# Single changes to a minibinder against a bacterial corrinoid adenosyltransferase

Target, a bacterial corrinoid adenosyltransferase: MGHRLSKIYTRTGDDGTTGLGRGDRVAKDSARIEAIGAVDETNCHVGIVLCHALPDPVTEVLTRVQHELFDLGGELALPEFVAIDAESIRQLESDLDKLNAELPPLKEFILPGGTSSGAACHLARAVCRRAERRLVTLAQQERVSDNLPRYLNRLSDLLFVTARVLVRSEGSDEVLWQSRQKRDNN

Starting minibinder, 66 residues: GDDDDEEAMEELISLLREVYRARRKMKKDGSPETKDAFRSALPIAGDLALEFDDDEVEKALKLANQ

Here is the predicted structure of the unmutated complex.
């Protein structure tokens, strides 16, 4: 089981196809490959957030999320196996509610930023939303569990709340969007 | 070459056998350990499966589930 992971590369697929380039090729830019790639990219950005010093509850949630995103990618590659279920989504909702409970209500739009960790988390959120759209596109062509886009949709909500928590936990204020008129008066 | 492709296919079948076995144990036992084993095995097999076309993956799934 680990020998493949110890080998850093394989030459299969170097010509932009799978296998030996025969017959019924699976193009590397197919809707399934695009969805898997977007989920992988989301996970990379969550990893960037985790490179920061974070409150323990945030570290715990995002660490679990990284594993679940890896599992989701596996289910996309091998839809015979169900890895993401309703419990996975319910757990995200629980985590979101707990983090959100300590935040003040928003009255204005937020600019993504405030701190390095908060900005990174907003980027993960934005990429997560793109990954969800890739799953919706895939679902038009192939059967995809409804739980997968639901998971990504809820995850983007969690990442929004998490970004708010991170900016505030570092002693910074969230950067509020101001209309051009307000900026000119200030 | 052809030897590398055959080795990769044999590895895929082996990984899929582990996924099927882990899923059966998880369904019987339901413990966190069996869930973790299944969740660990699936993405590894999935990553390799992407190197093959759908027909090849389907054949490998059938062989692994024997």
């Amino acid at each position: 089981m680990g020998h493949r992971l110890s080998k850093i590369y394989t030459r299969t697929g170097d010509d932009g196809t799978t296998g030996l380039g025969r017959g019924d090729r699976v193009a590397k830019d197919s809707a399934r490959i695009e969805a898997i790639g977007a989920v992988d990219e989301t996970n990379c950005h969550v990893g960037i957030v985790l490179c920061h010093a974070l409150p323990d509850p945030v570290t715990e949630v995002l660490t679990r999320v990284q594993h679940e995103l890896f599992d989701l990618g596996g289910e996309l590659a091998l839809p015979e196996f169900v890895a993401i279920d309703a419990e996975s989504i319910r757990q995200l909702e629980s985590d979101l509610d707990k983090l959100n409970a300590e935040l003040p209500p928003l009255k204005e739009f937020i600019l993504p930023g405030g701190t390095s960790s908060g900005a990174a988390c907003h980027l993960a959120r934005a990429v997560c939303r793109r990954a969800e759209r890739r799953l919706v596109t895939l679902a038009q062509q192939e059967r995809v569990s409804d739980n997968l886009p639901r998971y990504l949709n809820r995850l983007s909500d969690l990442l929004f709340v998490t970004a708010r928590v991170l900016v505030r936990s570092e002693g910074s204020d969230e950067v509020l969007w101001q209309s051009r008129q307000k900026r000119d008066n200030n | 070459g052809d030897d590398d492709d055959e080795e990769a296919m044999e590895e895929l079948i082996s990984l899929l056998r582990e996924v099927y076995r882990a899923r059966r144990k998880m369904k019987k036992d339901g413990s966190p350990e069996t869930k973790d084993a299944f969740r660990s095995a699936l993405p590894i097999a999935g990553d390799l499966a992407l190197e093959f076309d759908d027909d090849e993956v389907e054949k490998a799934l059938k062989l692994a589930n024997q």

The site centres on the target's Phe70 to Ala83, a helix and the following loop, where hydrophobic side chains mix with acidic ones. All three binder helices approach this stretch, and peripheral contacts reach the target's N-terminal region. All structures here are predicted, and every binding outcome comes from scoring their interfaces, not from measurement. Each mutant is made from and compared with the incumbent, the best design so far.

## 1. Gly46Trp

Gly46, in binder helix 2, only grazes the target's Ala77 and Leu78. The predicted effect of tryptophan here is strongly negative. The mutant cannot be placed reliably on the target, probably because the helix lies too close to the surface to admit an indole ring.

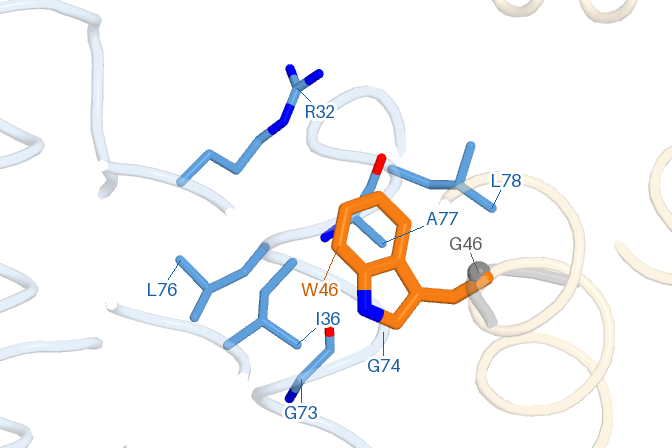
Gly46Trp laid onto the incumbent's pose near target Ala77 and Leu78, with the old residue gray, the new one orange and target residues blue. These views use one predicted model apiece and draw its polar contacts as dashes; the description keeps to bonds found in a majority of the models.

## 2. Asp55Lys

This change reverses a charge in binder helix 3, where Asp55 sits near the similarly charged target Asp24. The predicted effect is neutral, and the incumbent stays. Lys55 finds no stable partner, suggesting that the original repulsion costs little.

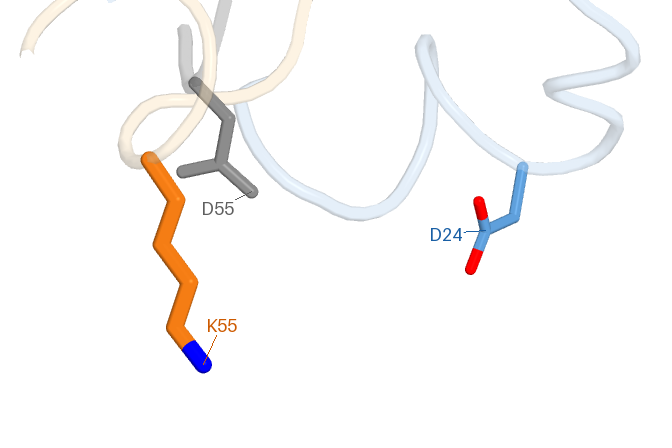
Asp55Lys beside target Asp24.

## 3. Tyr20Arg

Tyr20 in binder helix 1 rests against target Phe81. Exchanging it for arginine has a negative predicted effect. Arg20 still meets Phe81, but a flexible, charged chain is probably a poorer partner for that ring than another aromatic group.

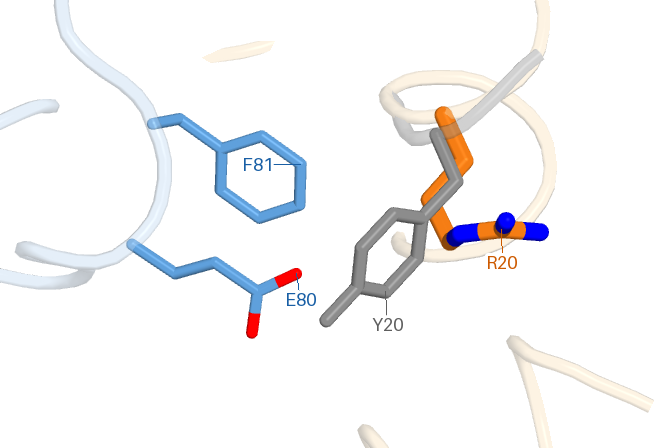
Tyr20Arg with target Glu80 and Phe81.

## 4. Leu16Tyr

Leu16, also in binder helix 1, contacts target Leu78. With tyrosine in its place, the predicted effect is strongly negative. No dependable binding arrangement emerges, and the larger, polar-tipped ring may not fit the space that leucine fills.

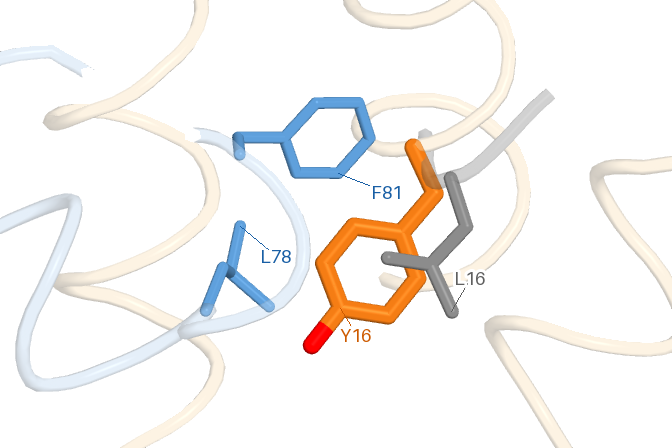
Leu16Tyr with target Leu78 and Phe81.

## 5. Tyr20Glu

Glutamate replaces the binder tyrosine that lies against target Phe81. The effect is predicted to be negative. Glu20 hardly reaches Phe81, and a new hydrogen bond from binder Glu11 to the backbone of target Arg4 does not compensate. Since both charges fare worse at position 20, loss of the ring is the likely common cause.

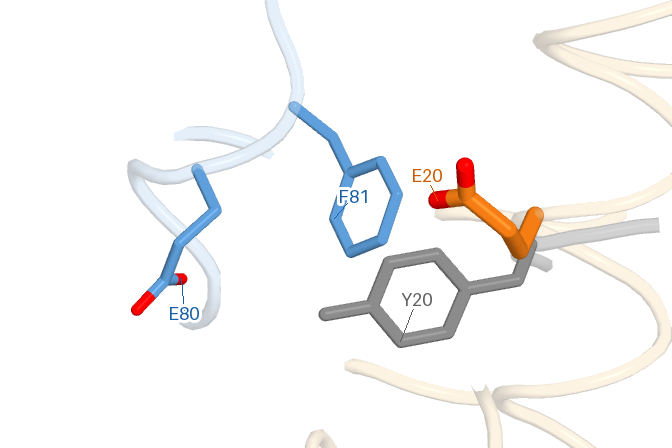
Tyr20Glu near target Glu80 and Phe81.

## 6. Asp2Asn

Asp2, at the start of binder helix 1, has no persistent contact with the target. Removing its charge with asparagine is neutral in the prediction, and the change is not kept. Asn2 is equally unengaged, as expected for a position outside the interface.

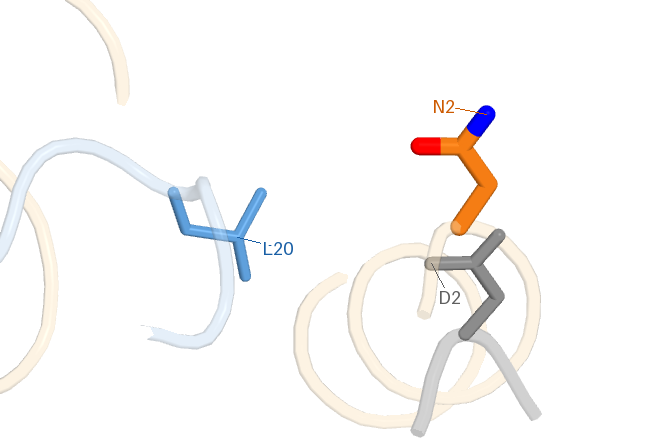
Asp2Asn shown with target Leu20.

## 7. Glu51Arg

Glu51 in binder helix 2 touches target Thr12. Arginine has essentially no predicted effect, so the incumbent stands. Arg51 hydrogen-bonds to the backbone of target Ile8 and contacts target Thr10, while the salt bridge from binder Glu11 to target Arg4 disappears. These peripheral gains and losses may cancel, or may simply matter little.

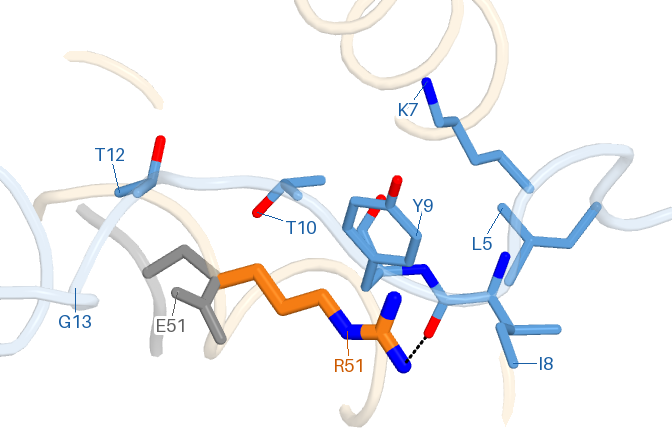
Glu51Arg with target Ile8, Thr10 and Thr12.

## 8. Leu16His

Histidine takes the place of the binder leucine that meets target Leu78. A strongly negative predicted effect follows, and the complex can no longer be modelled with confidence. A polar, rigid imidazole is presumably ill suited to a contact between aliphatic side chains.

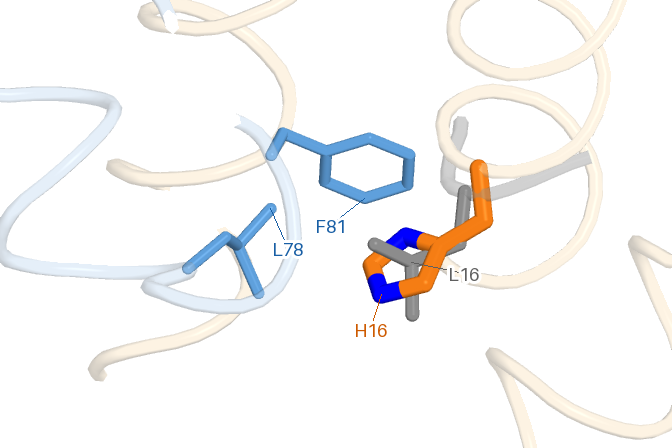
Leu16His near target Leu78 and Phe81.

## 9. Gly46Ala

This change adds a methyl group where binder Gly46 skims target Ala77 and Leu78. The predicted effect is positive, and the mutant becomes the incumbent. Ala46 nestles against target Gly74 and Leu78. Target Glu80 also gains a hydrogen bond and packing from binder Tyr20, and a salt bridge from binder Arg23. The methyl probably fills a gap too small for tryptophan, and alanine may also steady the helix.

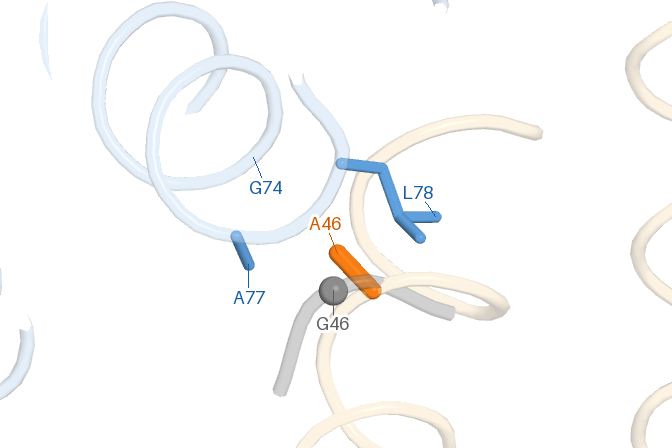
Gly46Ala facing target Gly74, Ala77 and Leu78.

## 10. Asp47Ala

The neighbouring binder residue, Asp47, makes no lasting target contact. Trimming it to alanine gives a negative predicted effect. Ala47 makes no such contact either, so the contacts do not explain the result.

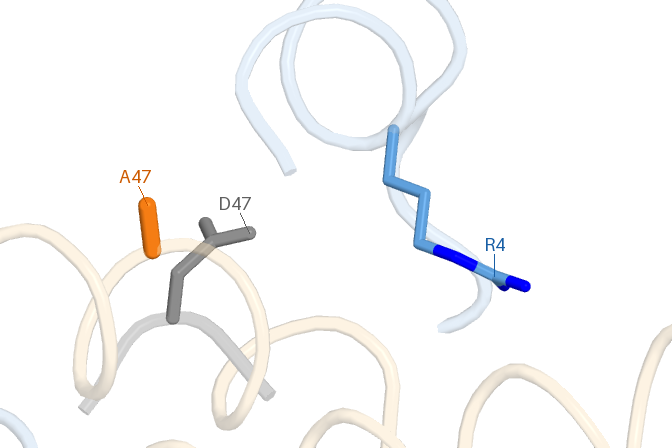
Asp47Ala shown with target Arg4.

## 11. Pro43His

Pro43 in binder helix 2 lies against target Phe70. For histidine, the predicted effect is strongly positive, and this mutant, which retains Ala46, is the new incumbent. His43 keeps the Phe70 contact and adds packing and a hydrogen bond with target Asp71. The gain comes despite lost contacts from binder Ala46, Leu50 and Asp54 to target Gly74, Ile36 and Lys28, respectively. Imidazole seems to suit a spot with both an aromatic and an acidic neighbour, although removing proline from a helix could also contribute.

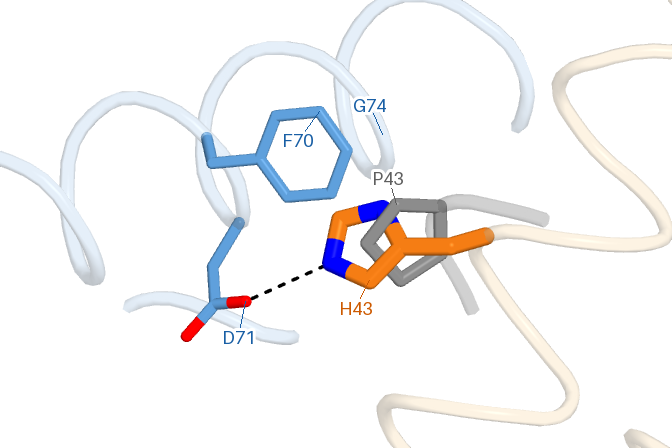
Pro43His with target Phe70, Asp71 and Gly74.

## 12. Asp5Leu

In the incumbent, Asp5 of binder helix 1 just brushes target Leu20. The predicted effect of leucine is neutral, and it is not carried forward. Leu5 makes only glancing contact with target Arg22, apparently finding no hydrophobic patch to cover.

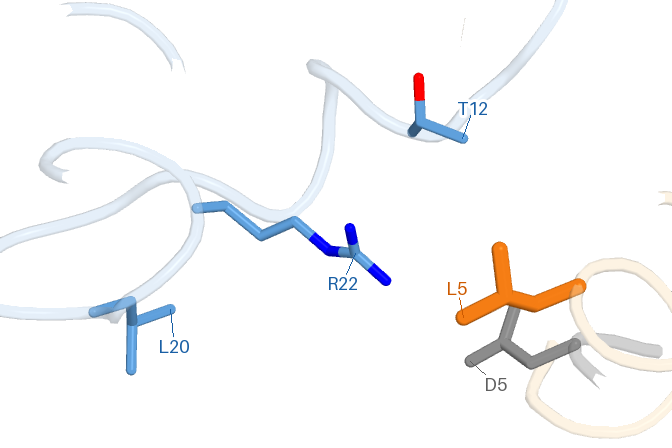
Asp5Leu with target Thr12, Leu20 and Arg22.

## 13. Ala46Glu

Binder Ala46, now resting on target Leu78, becomes glutamate. The effect is predicted to be strongly negative. Glu46 touches target Gly74 and Leu78, but binder Leu16 loses Leu78, and binder Tyr20 loses its hydrogen bond and packing with target Glu80. The longer side chain probably wedges the surfaces apart while placing a charge in a cramped, nonpolar space.

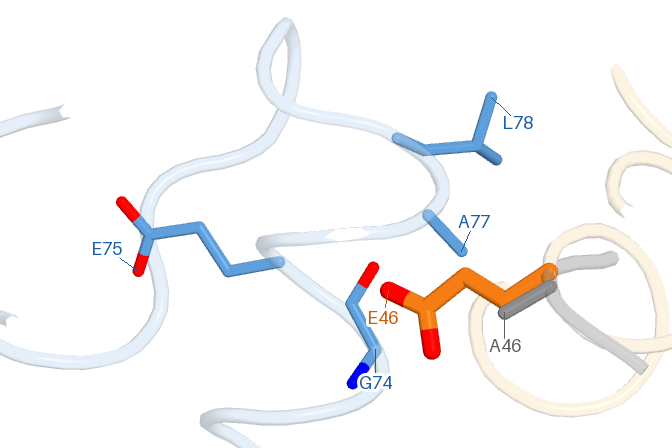
Ala46Glu among target Gly74, Glu75, Ala77 and Leu78.

## 14. Leu16Phe

Phenylalanine replaces binder Leu16 at its contact with target Leu78. The predicted effect is negative. Phe16 still reaches Leu78, and binder Glu56 picks up target Arg22. The setback is milder than with tyrosine or histidine, though those changes were made in an earlier incumbent. All three rings fall short, which suggests that leucine's shape matters as well as its hydrophobicity.

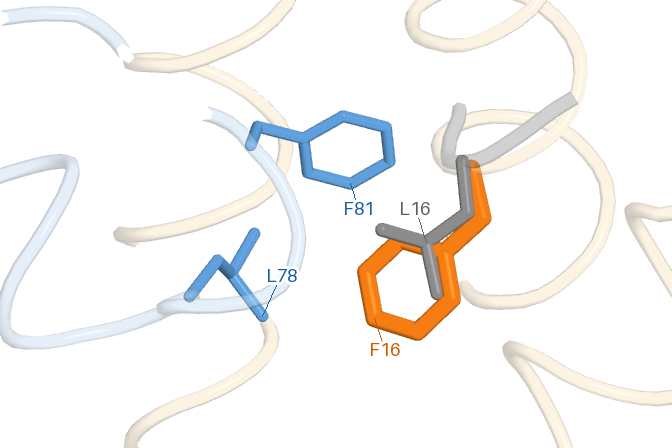
Leu16Phe beside target Leu78 and Phe81.

## 15. Leu61Phe

Leu61 in binder helix 3 contacts target Glu80 and Phe81. Enlarging it to phenylalanine has a negative predicted effect. Phe61 keeps both partners and adds target Leu78, and binder Glu11 forms a salt bridge with target Arg4. However, binder Tyr20 loses its hydrogen bond to Glu80, so the extra bulk may disturb the fit around the loop.

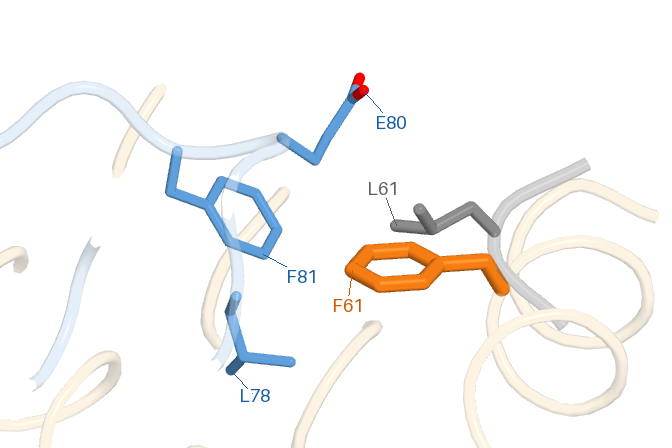
Leu61Phe with target Leu78, Glu80 and Phe81.

## The final design and what the target favors

The best design is Pro43His + Gly46Ala, and its predicted effect relative to the start is strongly positive.

Final sequence: GDDDDEEAMEELISLLREVYRARRKMKKDGSPETKDAFRSALHIAADLALEFDDDEVEKALKLANQ

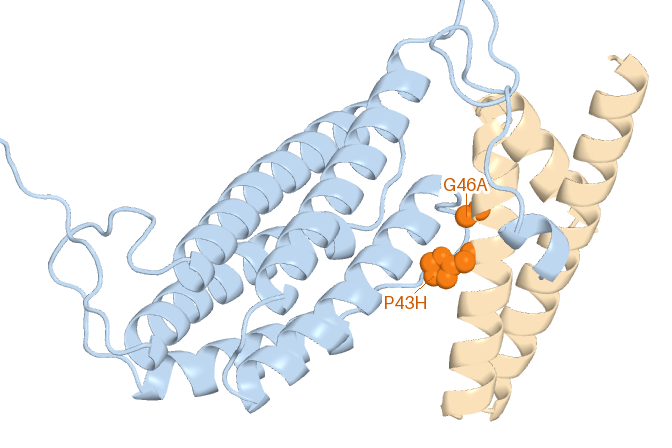
The final complex, with the target pale blue, the binder pale orange and the side chains from Pro43His + Gly46Ala as orange spheres.

The predictions favor a binder that surrounds target Leu78 and Phe81 with closely fitted, mostly hydrophobic side chains. Binder Leu16, Leu42, Ala46 and Ala49 cover Leu78, while binder Val19, Tyr20, Arg23, Phe38, Leu42 and Leu61 enclose Phe81. Polar contacts flank this core, from binder Tyr20 and Arg23 to target Glu80, and from binder Arg39 and His43 to target Asp71.

Among the binder residues tried, the predictions favor histidine at 43, a small alanine at 46, an aromatic tyrosine at 20, leucine at 16 and 61, and, for unclear reasons, aspartate at 47. The peripheral changes at 2, 5, 51 and 55 make little difference. For predicted binding, the things to avoid are bulky or acidic side chains at 46, rings at 16 and 61, and a charged residue in place of the ring at 20.